# Edits to a minibinder against a Hexamita inflata LSM domain-containing protein

The target is an LSM domain-containing protein from Hexamita inflata.

Target sequence: MDINSATDLLKIALQEKVKVYITDGSEIIGWLIAYDEQQNLVLKNATTKYLGIEKHFQTLFIRANNLKFLSKLDLSKEM

Starting binder: SLGPNVIHAAALFQGEDPREAYREAKRDPRARRRLIRKARRILREYYGDEVDELSDEEVLEYVRESVRALEIVERQ

Structure prediction before any mutation:
């Protein structure tokens, strides 16, 4: 079950590896190291994937209005 | 095309702290041009030639967001 409140998930995901889904279809995997009250995110060691192109960033800022949803990477997938 | 939901990279300067350069760019047109040129070079690595569709002001917004990211980390 996905958590619908991004703030609640952000608290439990802090310092964890997460997968972030962006409204333009991008997917990002990285370590959640910070967020603010507007749900802007900062990730470390992030890998982005957009239209088949991967890019790596040491630090990546994600604006809240680009965020579709986020999950902890190890939480959801046995299947 | 960059699309409507452009991902901004706090690592735009790859571990550099952009805050002083950003402050200088607000006061000095030559510093502003240098910062924009550097930011376009970095953004081109991610977005390719689509970066040429960005205005100078849009490029500076990416720099401002890198500054914002550092502020958020420091408060965390």
């Amino acid at each position: 079950m996905d958590i619908n409140s991004a703030t609640d998930l952000l608290k439990i995901a802090l310092q964890e590896k997460v997968k972030v889904y962006i409204t333009d279809g991008s997917e990002i995997i990285g370590w959640l190291i910070a967020y603010d009250e507007q749900q802007n995110l900062v990730l470390k060691n992030a890998t982005t994937k957009y239209l088949g192109i991967e890019k790596h960033f040491q630090t990546l800022f994600i604006r809240a209005n680009n965020l579709k949803f986020l999950s902890k990477l190890d939480l959801s997938k046995e299947m | 095309s960059l699309g409507p939901n452009v991902i901004h990279a706090a690592a735009l300067f790859q571990g550099e702290d952009p805050r002083e350069a950003y402050r200088e760019a607000k006061r000095d047109p030559r510093a502003r041009r240098r910062l924009i040129r550097k930011a376009r070079r970095i953004l081109r690595e991610y977005y390719g030639d689509e970066v040429d569709e960005l205005s100078d002001e849009e490029v500076l917004e990416y720099v401002r967001e890198s500054v914002r990211a550092l502020e958020i980390v420091e408060r965390q």

All structures are computer models, and every effect on binding is predicted from them rather than measured.

## The binder's strand and helices

The first mutant is A10S/E45D. Ala10, in the binder's strand, rests against target Thr59, Leu60 and Phe61, while Glu45 in helix 2 has no lasting target contact. The mutant is predicted to match the starting design, which remains the parent. Ser10 hydrogen-bonds to the Thr59 backbone, perhaps offsetting the lost nonpolar contact, and Asp45 stays unengaged.

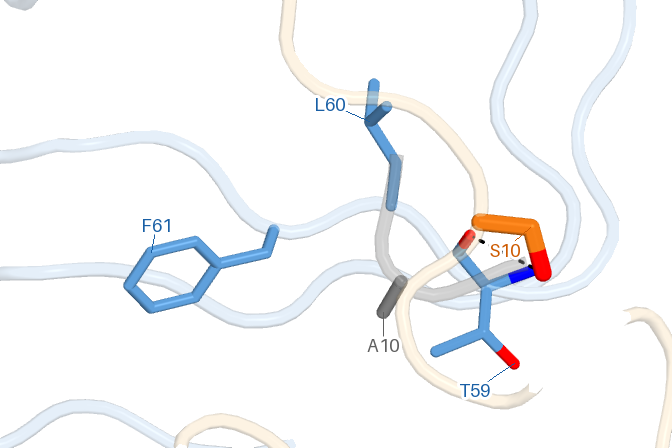
A10S beside target Thr59, Leu60 and Phe61, with the old side chain in gray, the new one in orange and target residues in blue. The close-ups each come from a single predicted structure, whose polar contacts are dashed; the text goes by what most predictions agree on, which may be fewer bonds.

A69F enlarges an alanine in binder helix 4 that lies against target Phe61. The edit is expected to lower affinity sharply and is dropped. The mutant cannot be placed reliably on the target, probably because the helix sits too close to Phe61 to admit another ring.

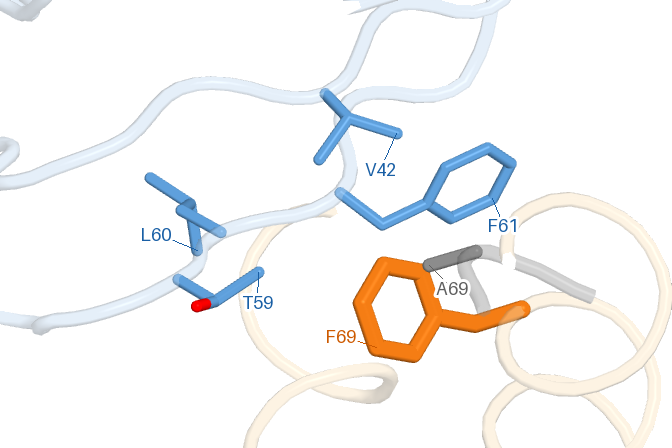
A69F with target Val42, Thr59, Leu60 and Phe61.

In V6I/I72D, the binder's loop residue Val6 starts out grazing target Asn66, whereas Ile72 in helix 4 covers target Ala34, Tyr35, Asp36, Val42 and Phe61. With these edits, the predicted complex is much weaker, and the parent stays. No dependable binding mode emerges. Asp72 is the likelier cause, since it would put a negative charge on a largely nonpolar patch beside Asp36.

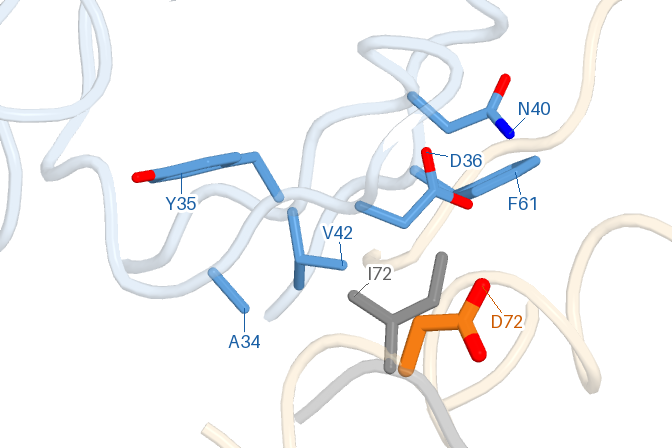
I72D, superposed on the parent's pose, with target Ala34, Tyr35, Asp36, Val42 and Phe61.

A10F/Q14Y puts aromatic rings at binder Ala10, which meets target residues 59 to 61, and at Gln14, a loop residue brushing target Gln58. The complex is predicted to form about as readily, so neither edit is kept. Both rings only skim Thr59, suggesting that their bulk finds no pocket to fill.

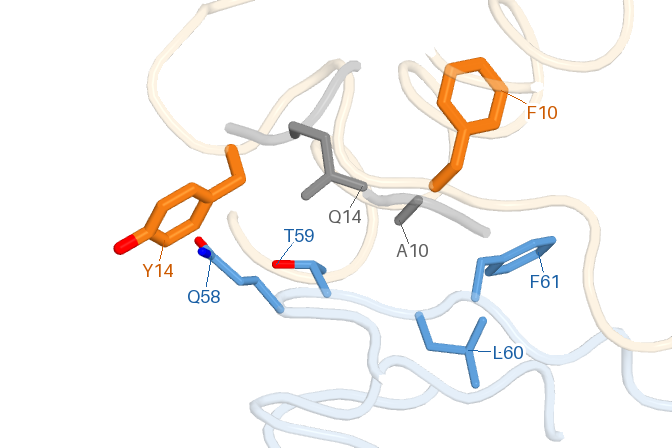
A10F/Q14Y with target Gln58, Thr59, Leu60 and Phe61.

Y46R/I72P replaces binder Tyr46, lightly touching target Lys55 and Phe57 from helix 2, and Ile72 on the patch around target Val42. The computed verdict is a probable large loss of affinity, and the pair is discarded. The model yields no trustworthy complex. Proline could distort helix 4 and arginine could repel Lys55, but their effects cannot be separated.

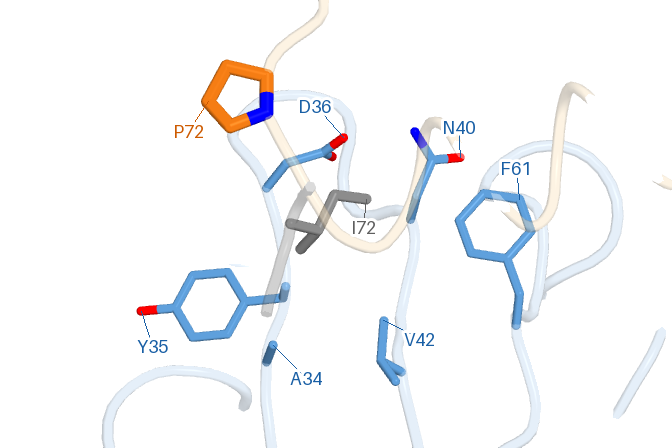
I72P, superposed on the parent's pose, with target Ala34, Tyr35, Asp36, Val42 and Phe61.

A11S alters the binder residue just past the strand, whose backbone hydrogen-bonds to that of target Thr59. If it is made, the parent is expected to be roughly matched, so alanine stays. Ser11 retains only slight contact with Thr59, and the contacts do not explain why losing the bond costs so little.

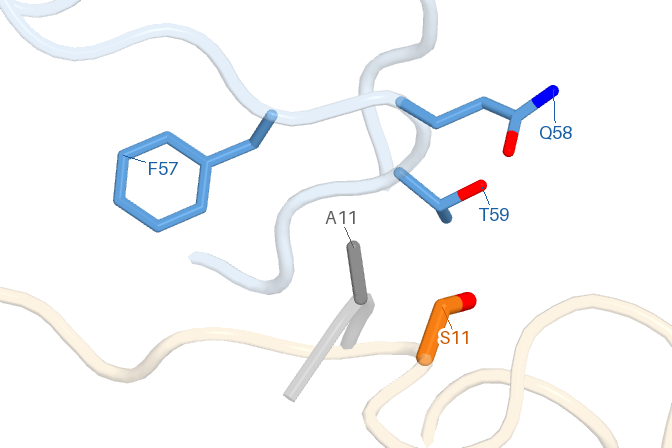
A11S with target Phe57, Gln58 and Thr59.

A10I/R75I changes binder Ala10, against target residues 59 to 61, and Arg75, which just reaches target Asp36 from helix 4. The pair is expected to reduce affinity greatly and is not retained. Its placement on the target is uncertain. Since serine and phenylalanine are tolerated at position 10, size alone is an unlikely cause; isoleucine's branching near the backbone or the loss of Arg75 may matter.

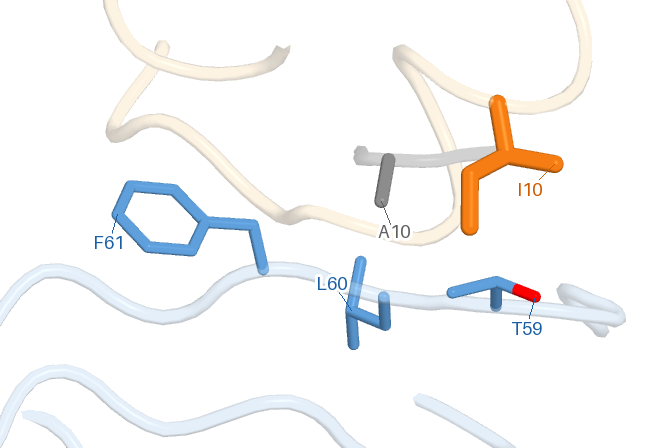
A10I, superposed on the parent's pose, with target Thr59, Leu60 and Phe61.

R68K/I72P makes two edits in binder helix 4. Arg68 forms a salt bridge with target Asp36 and leans on Phe61, and Ile72 covers the neighboring patch. When both are introduced, the modelled complex is far weaker, leaving the parent in place. Again no reliable arrangement is found. Lysine preserves the charge, so suspicion falls on proline, which cannot donate a helical hydrogen bond.

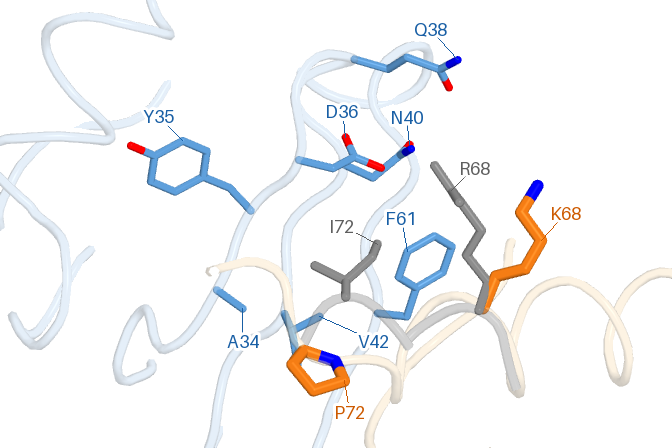
R68K/I72P, superposed on the parent's pose, with target Ala34, Tyr35, Asp36, Gln38, Val42 and Phe61.

## The N-terminal loop and the contacts near Phe57

I7G removes a side chain from the loop before the binder's strand, where Ile7 has marginal contact with target Leu60 and Phe61. The complex is predicted to form more readily, and this mutant becomes the parent. Gly7 lies loosely near target Ile22, Ile62 and Asn66, and binder Tyr46 gains a hydrogen bond involving the backbone at target Lys55. Glycine's small size and flexibility may let the loop settle better.

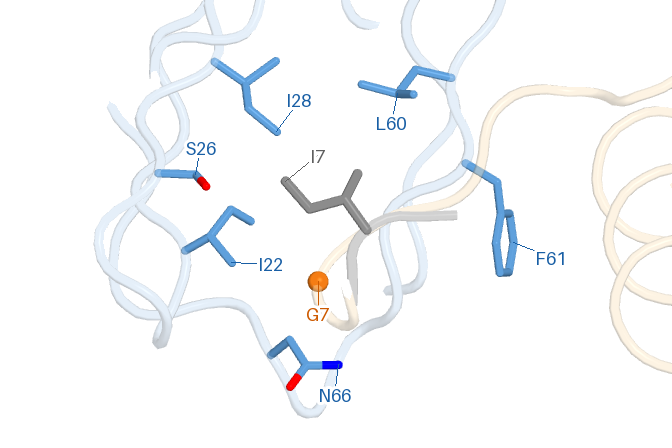
I7G with target Ile22, Ser26, Ile28, Leu60, Phe61 and Asn66.

A10I/Y46I replaces binder Ala10, now only skirting target Phe57, Thr59 and Leu60, and Tyr46, which bonds to Lys55 and lies against Phe57. The prediction is a likely loss of affinity, so the parent is kept. Ile10 grazes Thr59 and Ile46 grazes Lys55. Losing the tyrosine's contacts is a plausible cause, despite new ones from binder Pro4 to target Tyr50 and binder Ala9 to target Phe61, though Ile10 may share the blame.

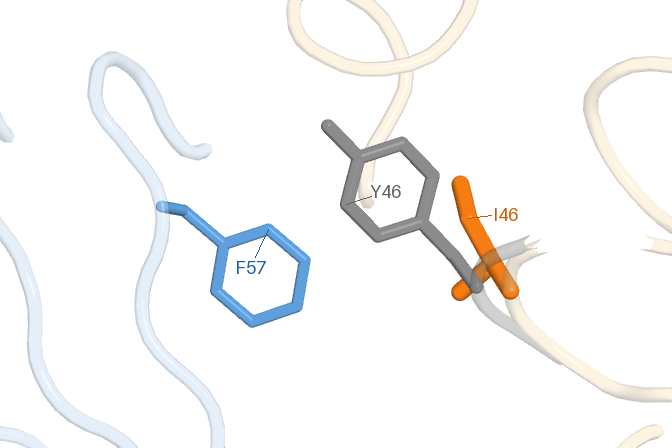
Y46I with target Phe57.

## Helix 4 and the C terminus

R68E/R75E reverses two binder charges. Arg68 pairs with target Asp36 and contacts Phe61, while Arg75 is at the fringe of target Asp36 and Glu37. With this change, the parent is predicted to be about equalled, and it is not replaced. Glu68 sits unfavorably close to Asp36 but keeps Phe61 and forms a salt bridge with target Arg63, which may compensate. Glu75 has no persistent contact.

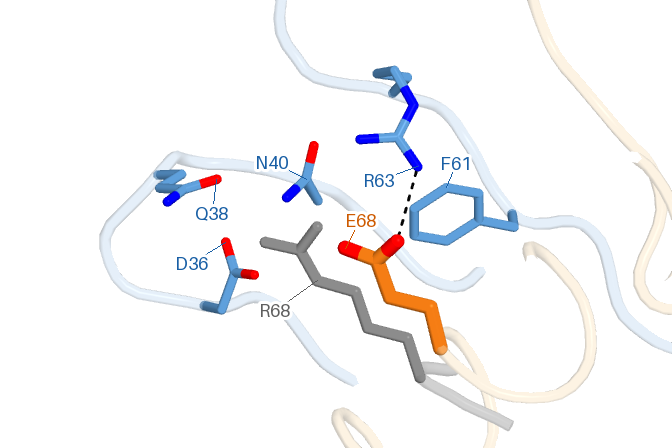
R68E with target Asp36, Gln38, Asn40, Phe61 and Arg63.

I72Q changes only the binder isoleucine covering target Ala34, Tyr35, Asp36 and Val42. It is expected to cut affinity severely and is set aside. The model gives no credible docking. Because glutamine is uncharged and suits helices, the result suggests that this site needs a hydrophobic side chain.

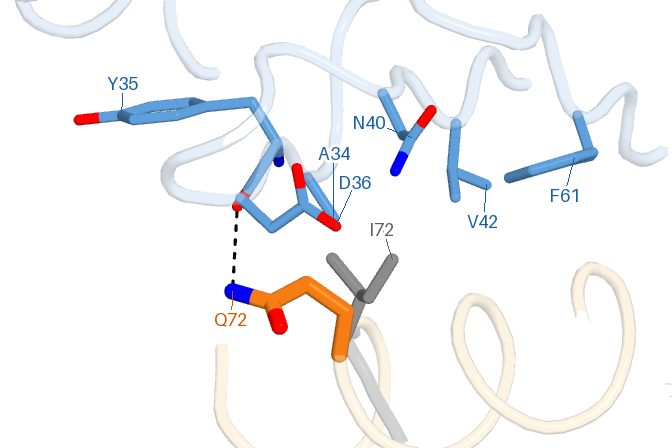
I72Q with target Ala34, Tyr35, Asp36, Asn40, Val42 and Phe61.

I72M/Q76W edits the same isoleucine along with the binder's terminal Gln76, which touches target Ala34 and hydrogen-bonds to the Tyr35 backbone. With both in place, the computed complex is weaker, and neither is adopted. Met72 keeps the old contacts and reaches target Asn40, Leu41 and Phe61. Trp76 preserves the hydrogen bond and adds packing against target Leu14 and Tyr35. These wider contacts do not account for the loss.

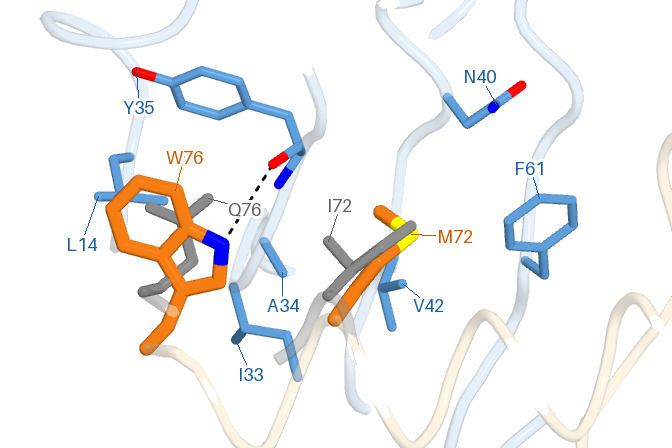
I72M/Q76W with target Leu14, Ala34, Tyr35, Asn40, Val42 and Phe61.

## Around Arg63 and the target's strands

N5P/E65D changes binder Asn5, a loop residue brushing target Arg63, and Glu65 in helix 4, which lies against Phe61 and Arg63 and forms a salt bridge with the latter. The complex is predicted to form more readily, and both edits are carried forward. Pro5 meets target Tyr50, while Asp65 keeps the salt bridge and the Phe61 contact. A stiffer loop or the shorter acid could be responsible.

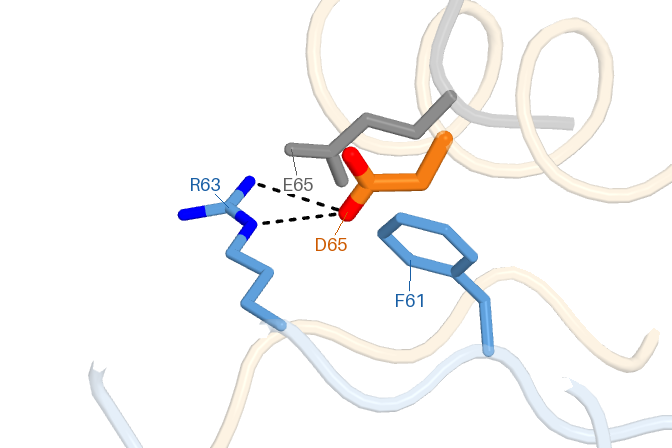
E65D with target Phe61 and Arg63.

V6P places a proline in the binder's loop where valine loosely contacts target Ile22, Asp24 and Asn66. The models indicate probably no real difference in affinity, so valine remains. Pro6 is similarly peripheral, near target Asp24, Ser26 and Asn66, which suggests that this side chain contributes little.

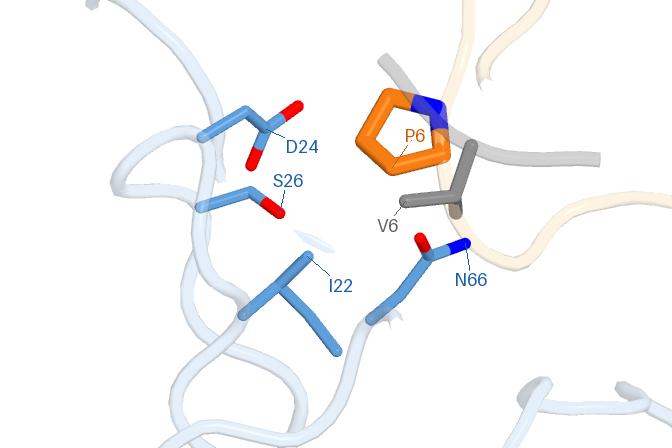
V6P with target Ile22, Asp24, Ser26 and Asn66.

H8Y/A10P alters the binder's strand, where His8 now rests on target Leu60 and Ala10 on target Phe57. If both edits are made, the parent is predicted to be outperformed, and the mutant takes its place. Tyr8 spreads across target Ile22, Ser26, Ile28, Thr48, Leu60 and Ile62 and hydrogen-bonds to Ser26. Pro10 keeps Phe57, and binder Tyr47 gains contact with target Lys55. Tyrosine's fit to a mostly hydrophobic site with a polar rim is the likeliest explanation, although neither edit is tested alone.

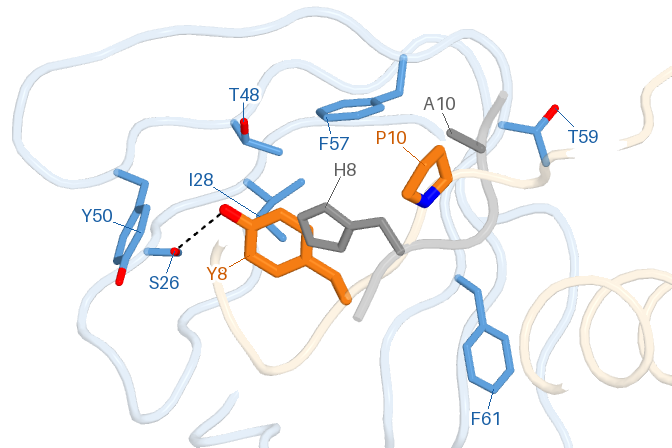
H8Y/A10P with target Ser26, Ile28, Thr48, Tyr50, Phe57, Thr59 and Phe61.

## The loop at Arg63 and the patch at Val42

G7I/I72L replaces binder Gly7, now joined to target Arg63 by a hydrogen bond between backbones, and Ile72, over target Ala34, Tyr35, Asp36 and Val42. The pair is expected to lower affinity substantially and is not kept. Ile7 loses the bond and only brushes target Phe57, while binder Tyr8 loses target Ile22 and Ser26. Leu72 contacts target Asp36, Asn40 and Val42. A side chain at position 7 probably displaces the loop and the tyrosine with it.

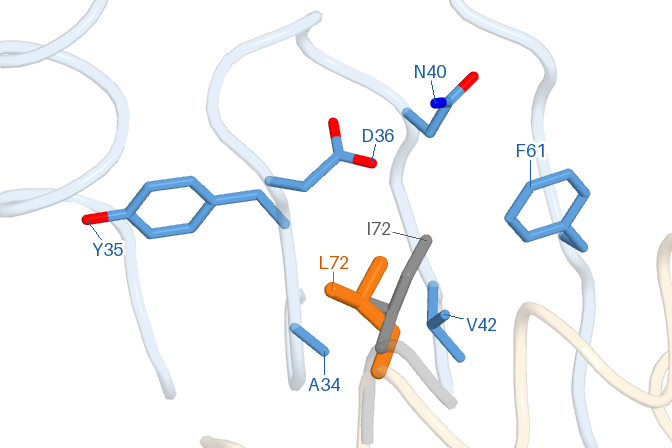
I72L with target Ala34, Tyr35, Asp36, Asn40, Val42 and Phe61.

I72L/V73I edits binder Ile72 and its neighbor Val73, both of which contact target Val42. When they are introduced, the predicted complex is essentially no different, and the parent stands. Leu72 covers target Tyr35, Asp36, Asn40 and Val42, and Ile73 reaches Ile33 as well as Val42. Leucine thus appears acceptable, at least beside Ile73, which points to G7I as the main liability in the previous mutant.

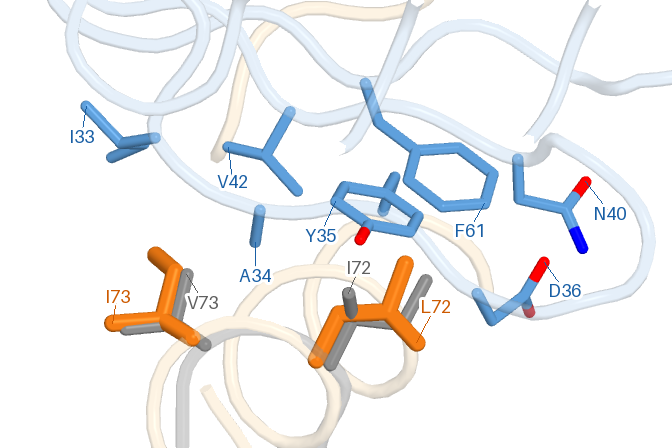
I72L/V73I with target Ile33, Ala34, Tyr35, Asp36, Asn40, Val42 and Phe61.

## What the target wants from a binder

The best design carries N5P/I7G/H8Y/A10P/E65D. It is predicted to bind far better than the starting design, with a confidently modelled interface.

Final binder: SLGPPVGYAPALFQGEDPREAYREAKRDPRARRRLIRKARRILREYYGDEVDELSDEEVLEYVRDSVRALEIVERQ

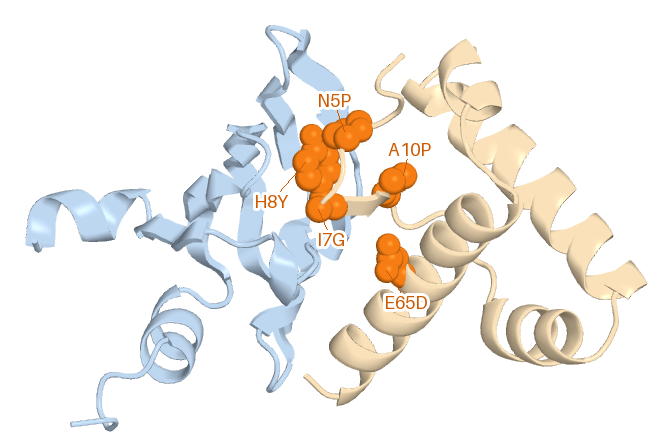
The whole final complex, with the target in pale blue, the binder in pale orange and side chains that differ from the start as orange spheres.

The predictions favor a binder strand running along the target's, with binder Gly7, Ala9 and Ala11 bonding through their backbones to target Arg63, Phe61 and Thr59. Glycine is preferred to isoleucine at position 7. The best design pairs Tyr8, filling the site around target Ile22, Ile28, Leu60 and Ile62 and bonding to Ser26, with Pro10 against Phe57. Binder Tyr46 and Tyr47 extend this surface to target Lys55.

On helix 4, the predictions favor a small residue at 69 against target Phe61 and branched hydrophobic residues at 72 and 73 over Val42. An acid at 65 pairs with target Arg63, and Gln76 bonds to the backbone of target Tyr35. Binder positions 6 and 11 tolerate modest changes, and 68 and 75 tolerate a joint charge reversal.

The edits to avoid are a bulky ring at 69 and a polar, charged or helix-breaking residue at 72. Isoleucine at 10, replacements for Tyr46 and the I72M/Q76W pair also appear only in mutants predicted to bind less well, although the individual contributions are unresolved.